# Designing a binder for PilP: a residue-by-residue workshop

The target is the type IV pilus assembly protein PilP from Rhodobacterales.

Target sequence: MAESQTPKNVADTATIRAEIDLRRLSLLGVMGTEENPSALLRLPSGETAKVEPGTQVGRQVVAAIDDRGLALADHTGRTTWIQMPETRRGS

Starting binder: PSEAFKKAKTKDEVKAALLAMAKENGLKLRKGEITLGTFMFWQYKQAKSKKDKLEIIKHLRNNAKIQPKSSSIYKLFIIGAAEFEKELNN

Every structure here, and every gain, loss or lack of change, is a computer's estimate; none has been measured.

## By the target's Trp81, Val61 and Glu35

What happens when binder Ile66, near the end of helix 4, is swapped for a close relative, Ile66→Leu? The substitution is expected to hurt, so the starting design remains the incumbent. Ile66 packs against the target's Ala64 and Trp81, and its backbone hydrogen-bonds to Arg68. With leucine, the model finds no placement it trusts. The two side chains are equally greasy and equal in size, so the difference probably lies in their shape.

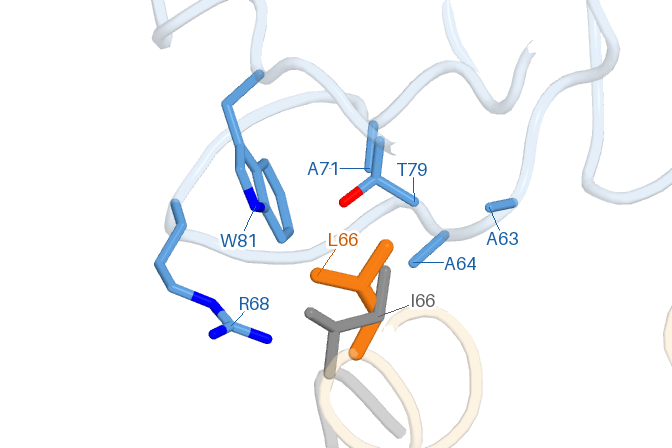
Close-up of Ile66→Leu, with the old side chain gray, the new one orange and target residues including Ala64, Arg68 and Trp81 blue, the variant laid onto the earlier design's pose. Dashes in these pictures mark polar contacts in a single prediction; some don't hold up in repeat predictions, and the text doesn't count them.

Would a flexible side chain serve better than an aromatic ring on helix 3, as in Phe39→Met? Yes, this one is expected to help, and Met39 is carried forward in a new incumbent. Phe39 packs on the target's Val61; Met39 keeps that contact and adds Asp74 and His75. Nearby, binder Met40 gains Thr76, while binder His59 loses a hydrogen bond to the backbone of Arg78. Methionine's flexibility may let it follow this surface more closely.

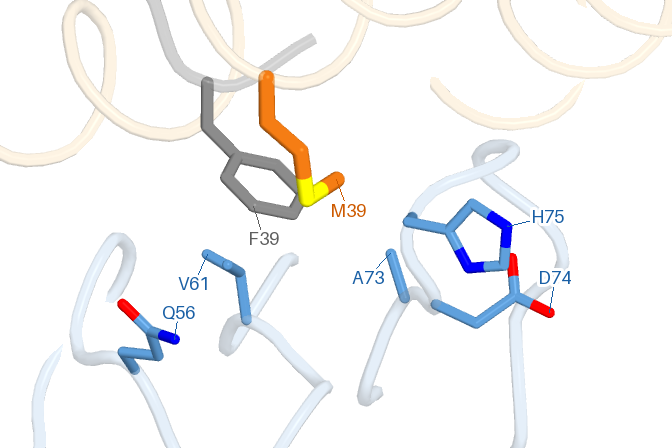
Close-up of Phe39→Met beside the target's Val61, Asp74 and His75.

How much rides on the long, charged side chain in the binder's loop, if Arg30→Asn shortens it? A great deal: the substitution is expected to hurt badly, and the incumbent stands. The side chain of Arg30 hydrogen-bonds to the backbone of the target's Glu35 and to Asn36. The asparagine version has no dependable pose. Asparagine is shorter and carries no charge, so it probably cannot replace arginine beside an acidic residue.

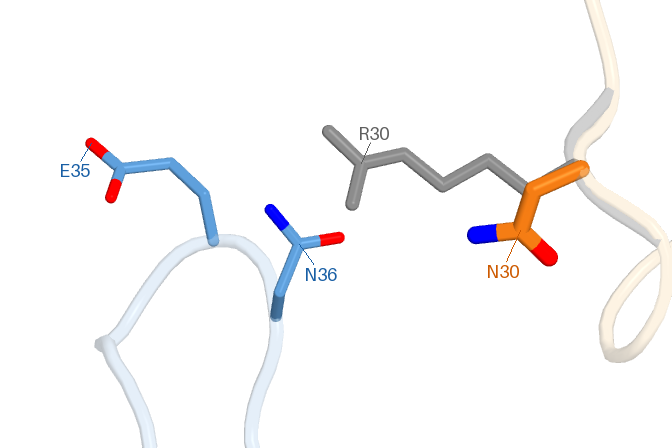
Close-up of Arg30→Asn near the target's Glu35 and Asn36, the variant laid onto the earlier design's pose.

## Helix 4 along the target's Thr76, Trp81 and Arg78

Can a smaller polar side chain do the work of a histidine in the middle of helix 4, as His59→Asn asks? It is expected to help, and Asn59 joins Met39 in the incumbent. His59 hydrogen-bonds to both the backbone and the side chain of the target's Thr76, and packs on Thr76, Gly77 and Arg78. Asn59 keeps the bond to the Thr76 backbone and the packing on Thr76 and Gly77, but loses the rest. Fewer contacts do not explain a gain, so the reason stays open.

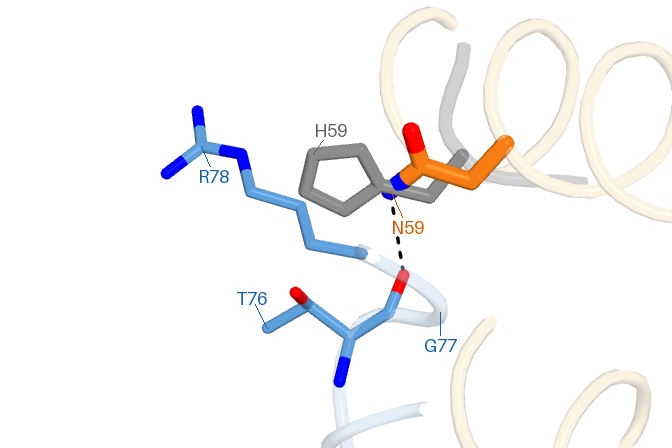
Close-up of His59→Asn at the target's Thr76, Gly77 and Arg78.

What if the greasy side chain beside Trp81 becomes small and polar, through Ile66→Ser? That is expected to hurt severely, and the incumbent is unchanged. Ile66 still packs on the target's Ala64 and Trp81 before the swap; afterwards the model cannot settle the complex with any confidence. Serine is likely too small and too polar to fill the space isoleucine occupies.

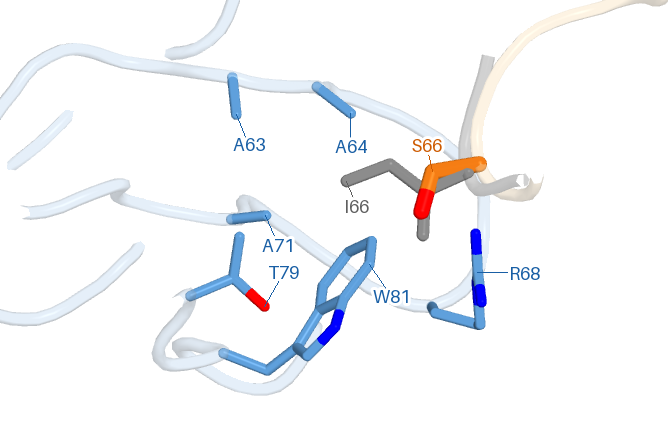
Close-up of Ile66→Ser around the target's Ala64 and Trp81, the variant laid onto the earlier design's pose.

Does helix 4 tolerate a proline in place of an acidic residue, Glu55→Pro? The prediction is a heavy loss, and the substitution is dropped. Glu55 forms a salt bridge with the target's Arg78, whereas Pro55 holds no lasting contact. Proline has no charge to offer Arg78 and also tends to disrupt helices; this trial cannot tell which matters more.

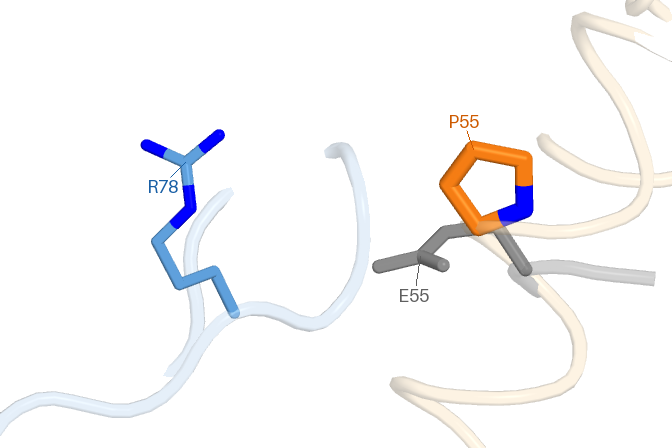
Close-up of Glu55→Pro near the target's Arg78.

## The target's Val61 and Asp74, then Thr76 and Trp81

If methionine works at position 39, would the much larger Met39→Trp cover more of the target? It is expected to hurt a lot, so Met39 stays. Yet the contacts look healthy: Trp39 keeps the target's Val61 and Asp74 and adds His75. The listed contacts therefore do not account for the drop. A plausible reading is that the bulky, rigid ring system costs more in fit than it returns in contact.

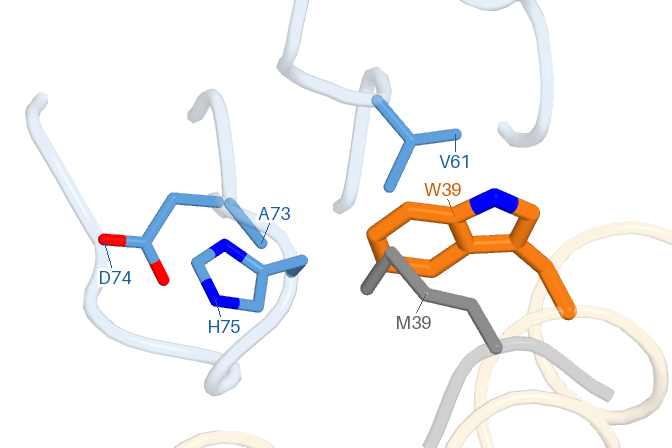
Close-up of Met39→Trp beside the target's Val61, Ala73, Asp74 and His75.

Asparagine and glutamine carry the same amide group, so is Asn59→Gln a harmless change? Far from it: the substitution is expected to hurt badly, and the incumbent keeps Asn59. Asn59 hydrogen-bonds to the backbone of the target's Thr76 and packs on Thr76 and Gly77. Gln59 has no stable contact, and the binder sits differently on the target. The longer side chain probably does not fit where the shorter one does.

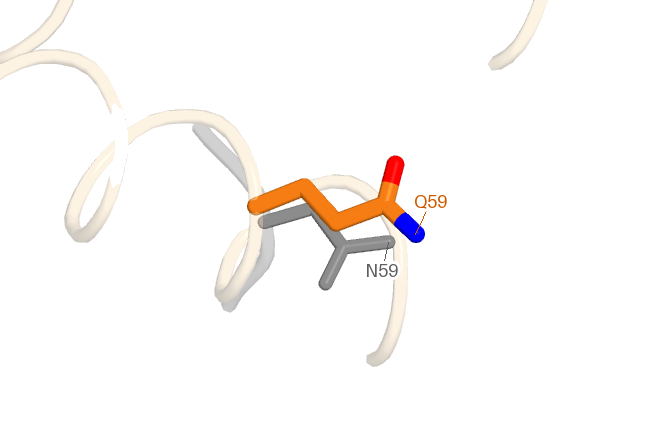
Close-up of Asn59→Gln, the old binder laid onto the new pose, with no target residue near enough to be drawn.

Could a negative charge be accepted beside Trp81, with Ile66→Asp? This too is expected to be strongly harmful, and Ile66 remains. The packing on the target's Ala64 and Trp81 gives way to a complex the model cannot place reliably. A charged side chain is likely a poor partner for this largely nonpolar patch.

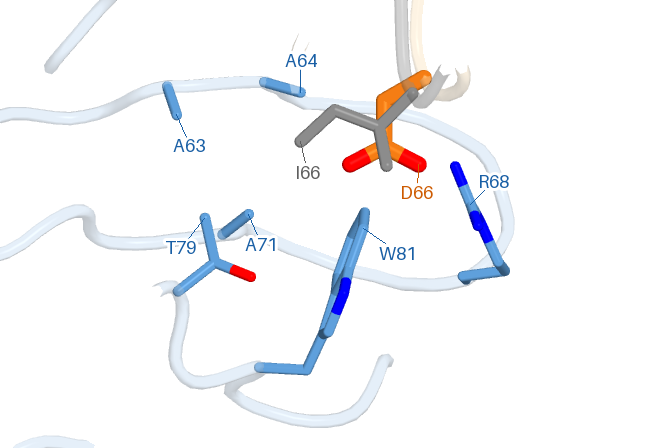
Close-up of Ile66→Asp around the target's Ala64 and Trp81, the variant laid onto the earlier design's pose.

## From the target's Gly54 to Asp74

What do two substitutions do together, Gly32→Phe at the start of helix 3 and Asn59→Thr on helix 4? The pair is expected to hurt greatly, and neither is kept. Gly32 only grazes the target's Pro53 and Gly54, while Asn59 makes its usual hydrogen bond to the Thr76 backbone and packs on Thr76 and Gly77. With both changed, no trustworthy pose emerges. Phenylalanine may be too bulky and threonine may lack the right reach, but the trial cannot divide the blame.

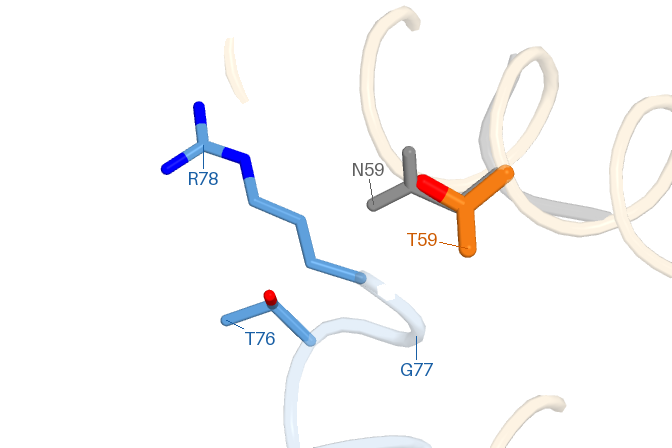
Close-up of Asn59→Thr near the target's Thr76, Gly77 and Arg78, the variant laid onto the earlier design's pose.

How much does one leucine on helix 3 contribute, if Leu36→Ala trims it? The model expects serious harm, and the incumbent holds. Leu36 packs on the target's Ala63; the alanine version has no convincing pose. Alanine is nonpolar too, so lost size is the likeliest cause.

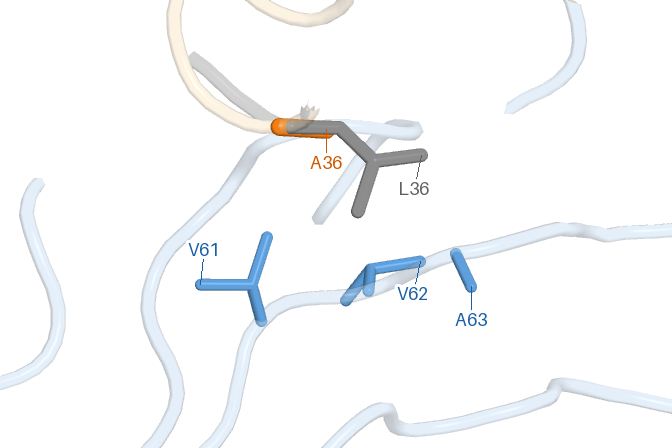
Close-up of Leu36→Ala by the target's Val61, Val62 and Ala63, the variant laid onto the earlier design's pose.

Now that Asn59 is in place, does the starting aromatic deserve a second chance, through Met39→Phe? No; it is expected to hurt, though less than tryptophan does, and Met39 stays. Phe39 keeps the target's Val61 and Asp74 and gains Ala73 and His75. Elsewhere, binder Glu55 loses its salt bridge with Arg78. That loss may outweigh the added packing.

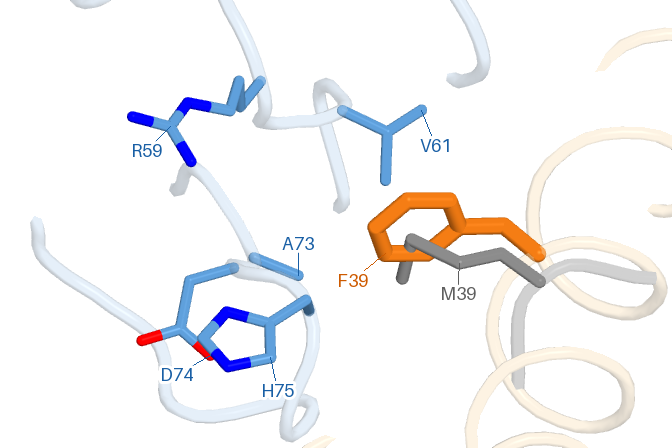
Close-up of Met39→Phe beside the target's Val61, Ala73, Asp74 and His75.

## From the target's Pro53 to His75 and Trp81

What of Gly32→Glu on helix 3, paired with Asn89→Leu on helix 5? Together they are expected to hurt badly, and both are set aside. Gly32 only brushes the target's Pro53 and Gly54, and Asn89 has no lasting contact. The changed binder gets no reliable pose. A large, charged side chain may crowd the spot where glycine sat, but the two effects cannot be separated.

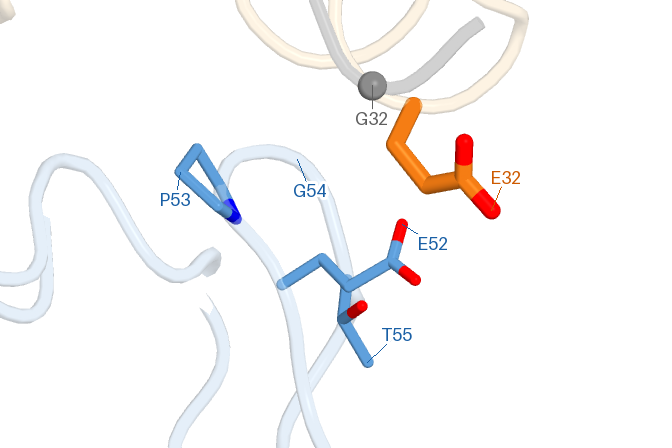
Close-up of Gly32→Glu near the target's Pro53 and Gly54.

Does a positive charge suit the end of helix 3 that faces His75, as in Gln43→Arg? The substitution is expected to hurt, and Gln43 is retained. Gln43 packs on the target's His75, while Arg43 makes only slight contact with His75 and Thr76. The longer, charged side chain seems to settle less well here.

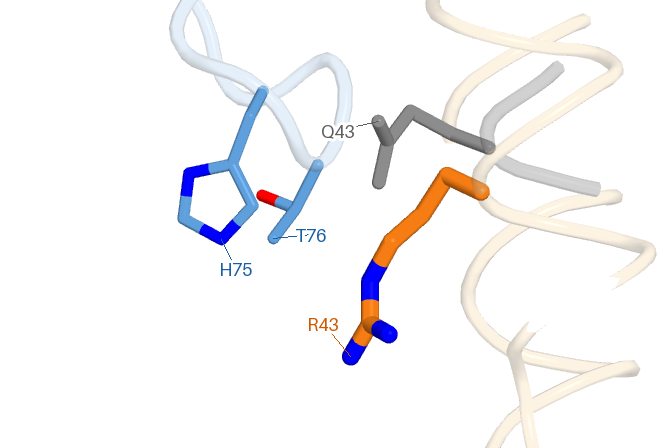
Close-up of Gln43→Arg near the target's His75 and Thr76.

Might a longer acid manage beside Trp81, using Ile66→Glu? The expected harm is again large, and Ile66 survives. Its packing on the target's Ala64 and Trp81 is replaced by no confident arrangement. Extra length does not rescue the acid, which suggests that charge itself is unwelcome here.

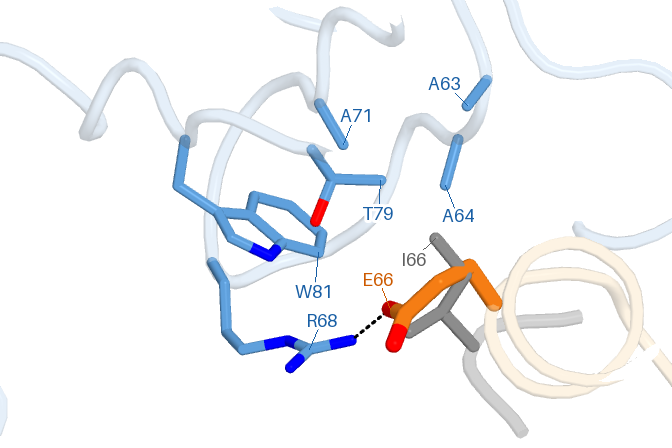
Close-up of Ile66→Glu around the target's Ala64, Arg68 and Trp81.

## The target's Gly77 and Thr79, then Glu35

Is a hydrogen bond on helix 4 worth more than a greasy contact, when Asn63→Leu trades one for the other? Here the trade is expected to help, and Leu63 enters the incumbent alongside Met39 and Asn59. Asn63 hydrogen-bonds to the backbone of the target's Gly77; Leu63 gives that up and packs on Thr79. Nonpolar packing probably repays the lost bond.

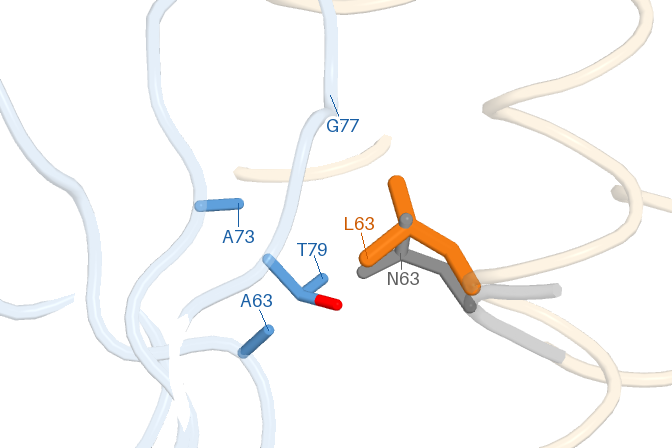
Close-up of Asn63→Leu near the target's Gly77 and Thr79.

Can one positive residue stand in for another, with Arg30→Lys in the loop and Glu85→Leu on helix 5? The pair is expected to help, and both are carried forward. Arg30 hydrogen-bonds to the backbone of the target's Glu35 and to Asn36, and also packs on and forms a salt bridge with Glu35. Lys30 keeps the two hydrogen bonds but not the rest. Residue 85 has no steady contact before or after. The contacts do not explain the gain, and neither substitution can be given the credit alone.

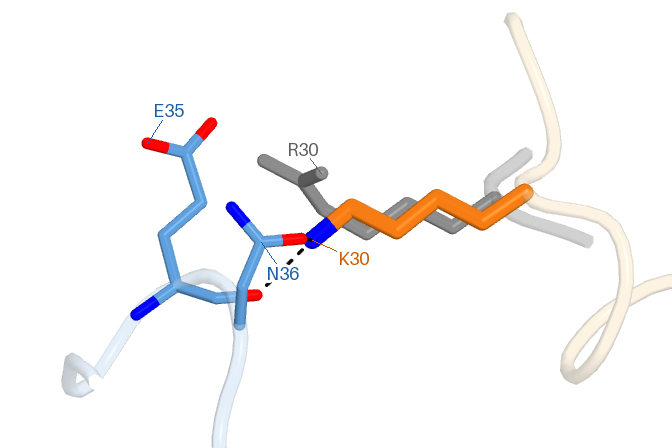
Close-up of Arg30→Lys near the target's Glu35 and Asn36.

That last incumbent is the overall best, carrying Lys30, Met39, Asn59, Leu63 and Leu85, and it is predicted to be far better than the start.

Final binder: PSEAFKKAKTKDEVKAALLAMAKENGLKLKKGEITLGTMMFWQYKQAKSKKDKLEIIKNLRNLAKIQPKSSSIYKLFIIGAAEFLKELNN

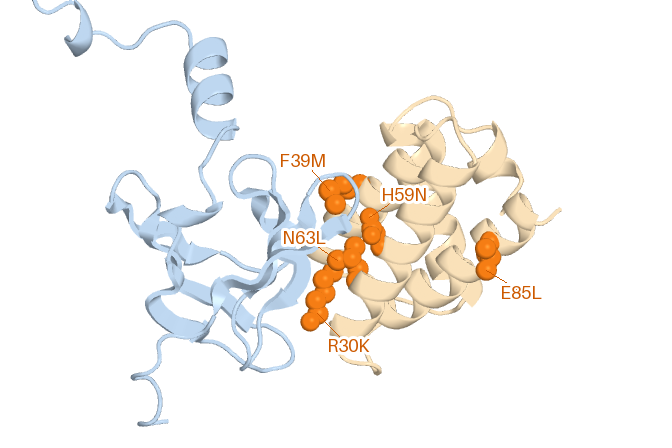
The whole final complex, with the target pale blue, the binder pale orange and the side chains that differ from the start shown as orange spheres.

## What this target wants from a binder

The predictions favor a nonpolar core with a few well-placed polar contacts. Beside the target's Ala64 and Trp81, position 66 wants isoleucine: even leucine is expected to hurt, and serine or either acid far more. Position 36 needs leucine's size against Ala63. Position 39, by Asp74 and His75, favors flexible methionine over phenylalanine, and tryptophan is worse still. Position 63 favors leucine, which packs on Gly77 and Thr79 in the final model.

Among the polar positions, 59 favors a short amide that reaches the backbone of Thr76. Asparagine is preferred to histidine, and glutamine is to be avoided; threonine was tried only alongside another change. Position 55 is best left as glutamate, paired with Arg78, and proline avoided. Position 43 favors glutamine over arginine. Position 30 appears to want a long, positive side chain near Glu35 and Asn36. Asparagine fails there in the predictions, while lysine's advantage over arginine is uncertain because residue 85 changed too.

Glycine at position 32 is the cautious choice, since both larger replacements came with a second substitution. Finally, counting contacts is not enough: some variants here gain contacts and are still predicted to be worse.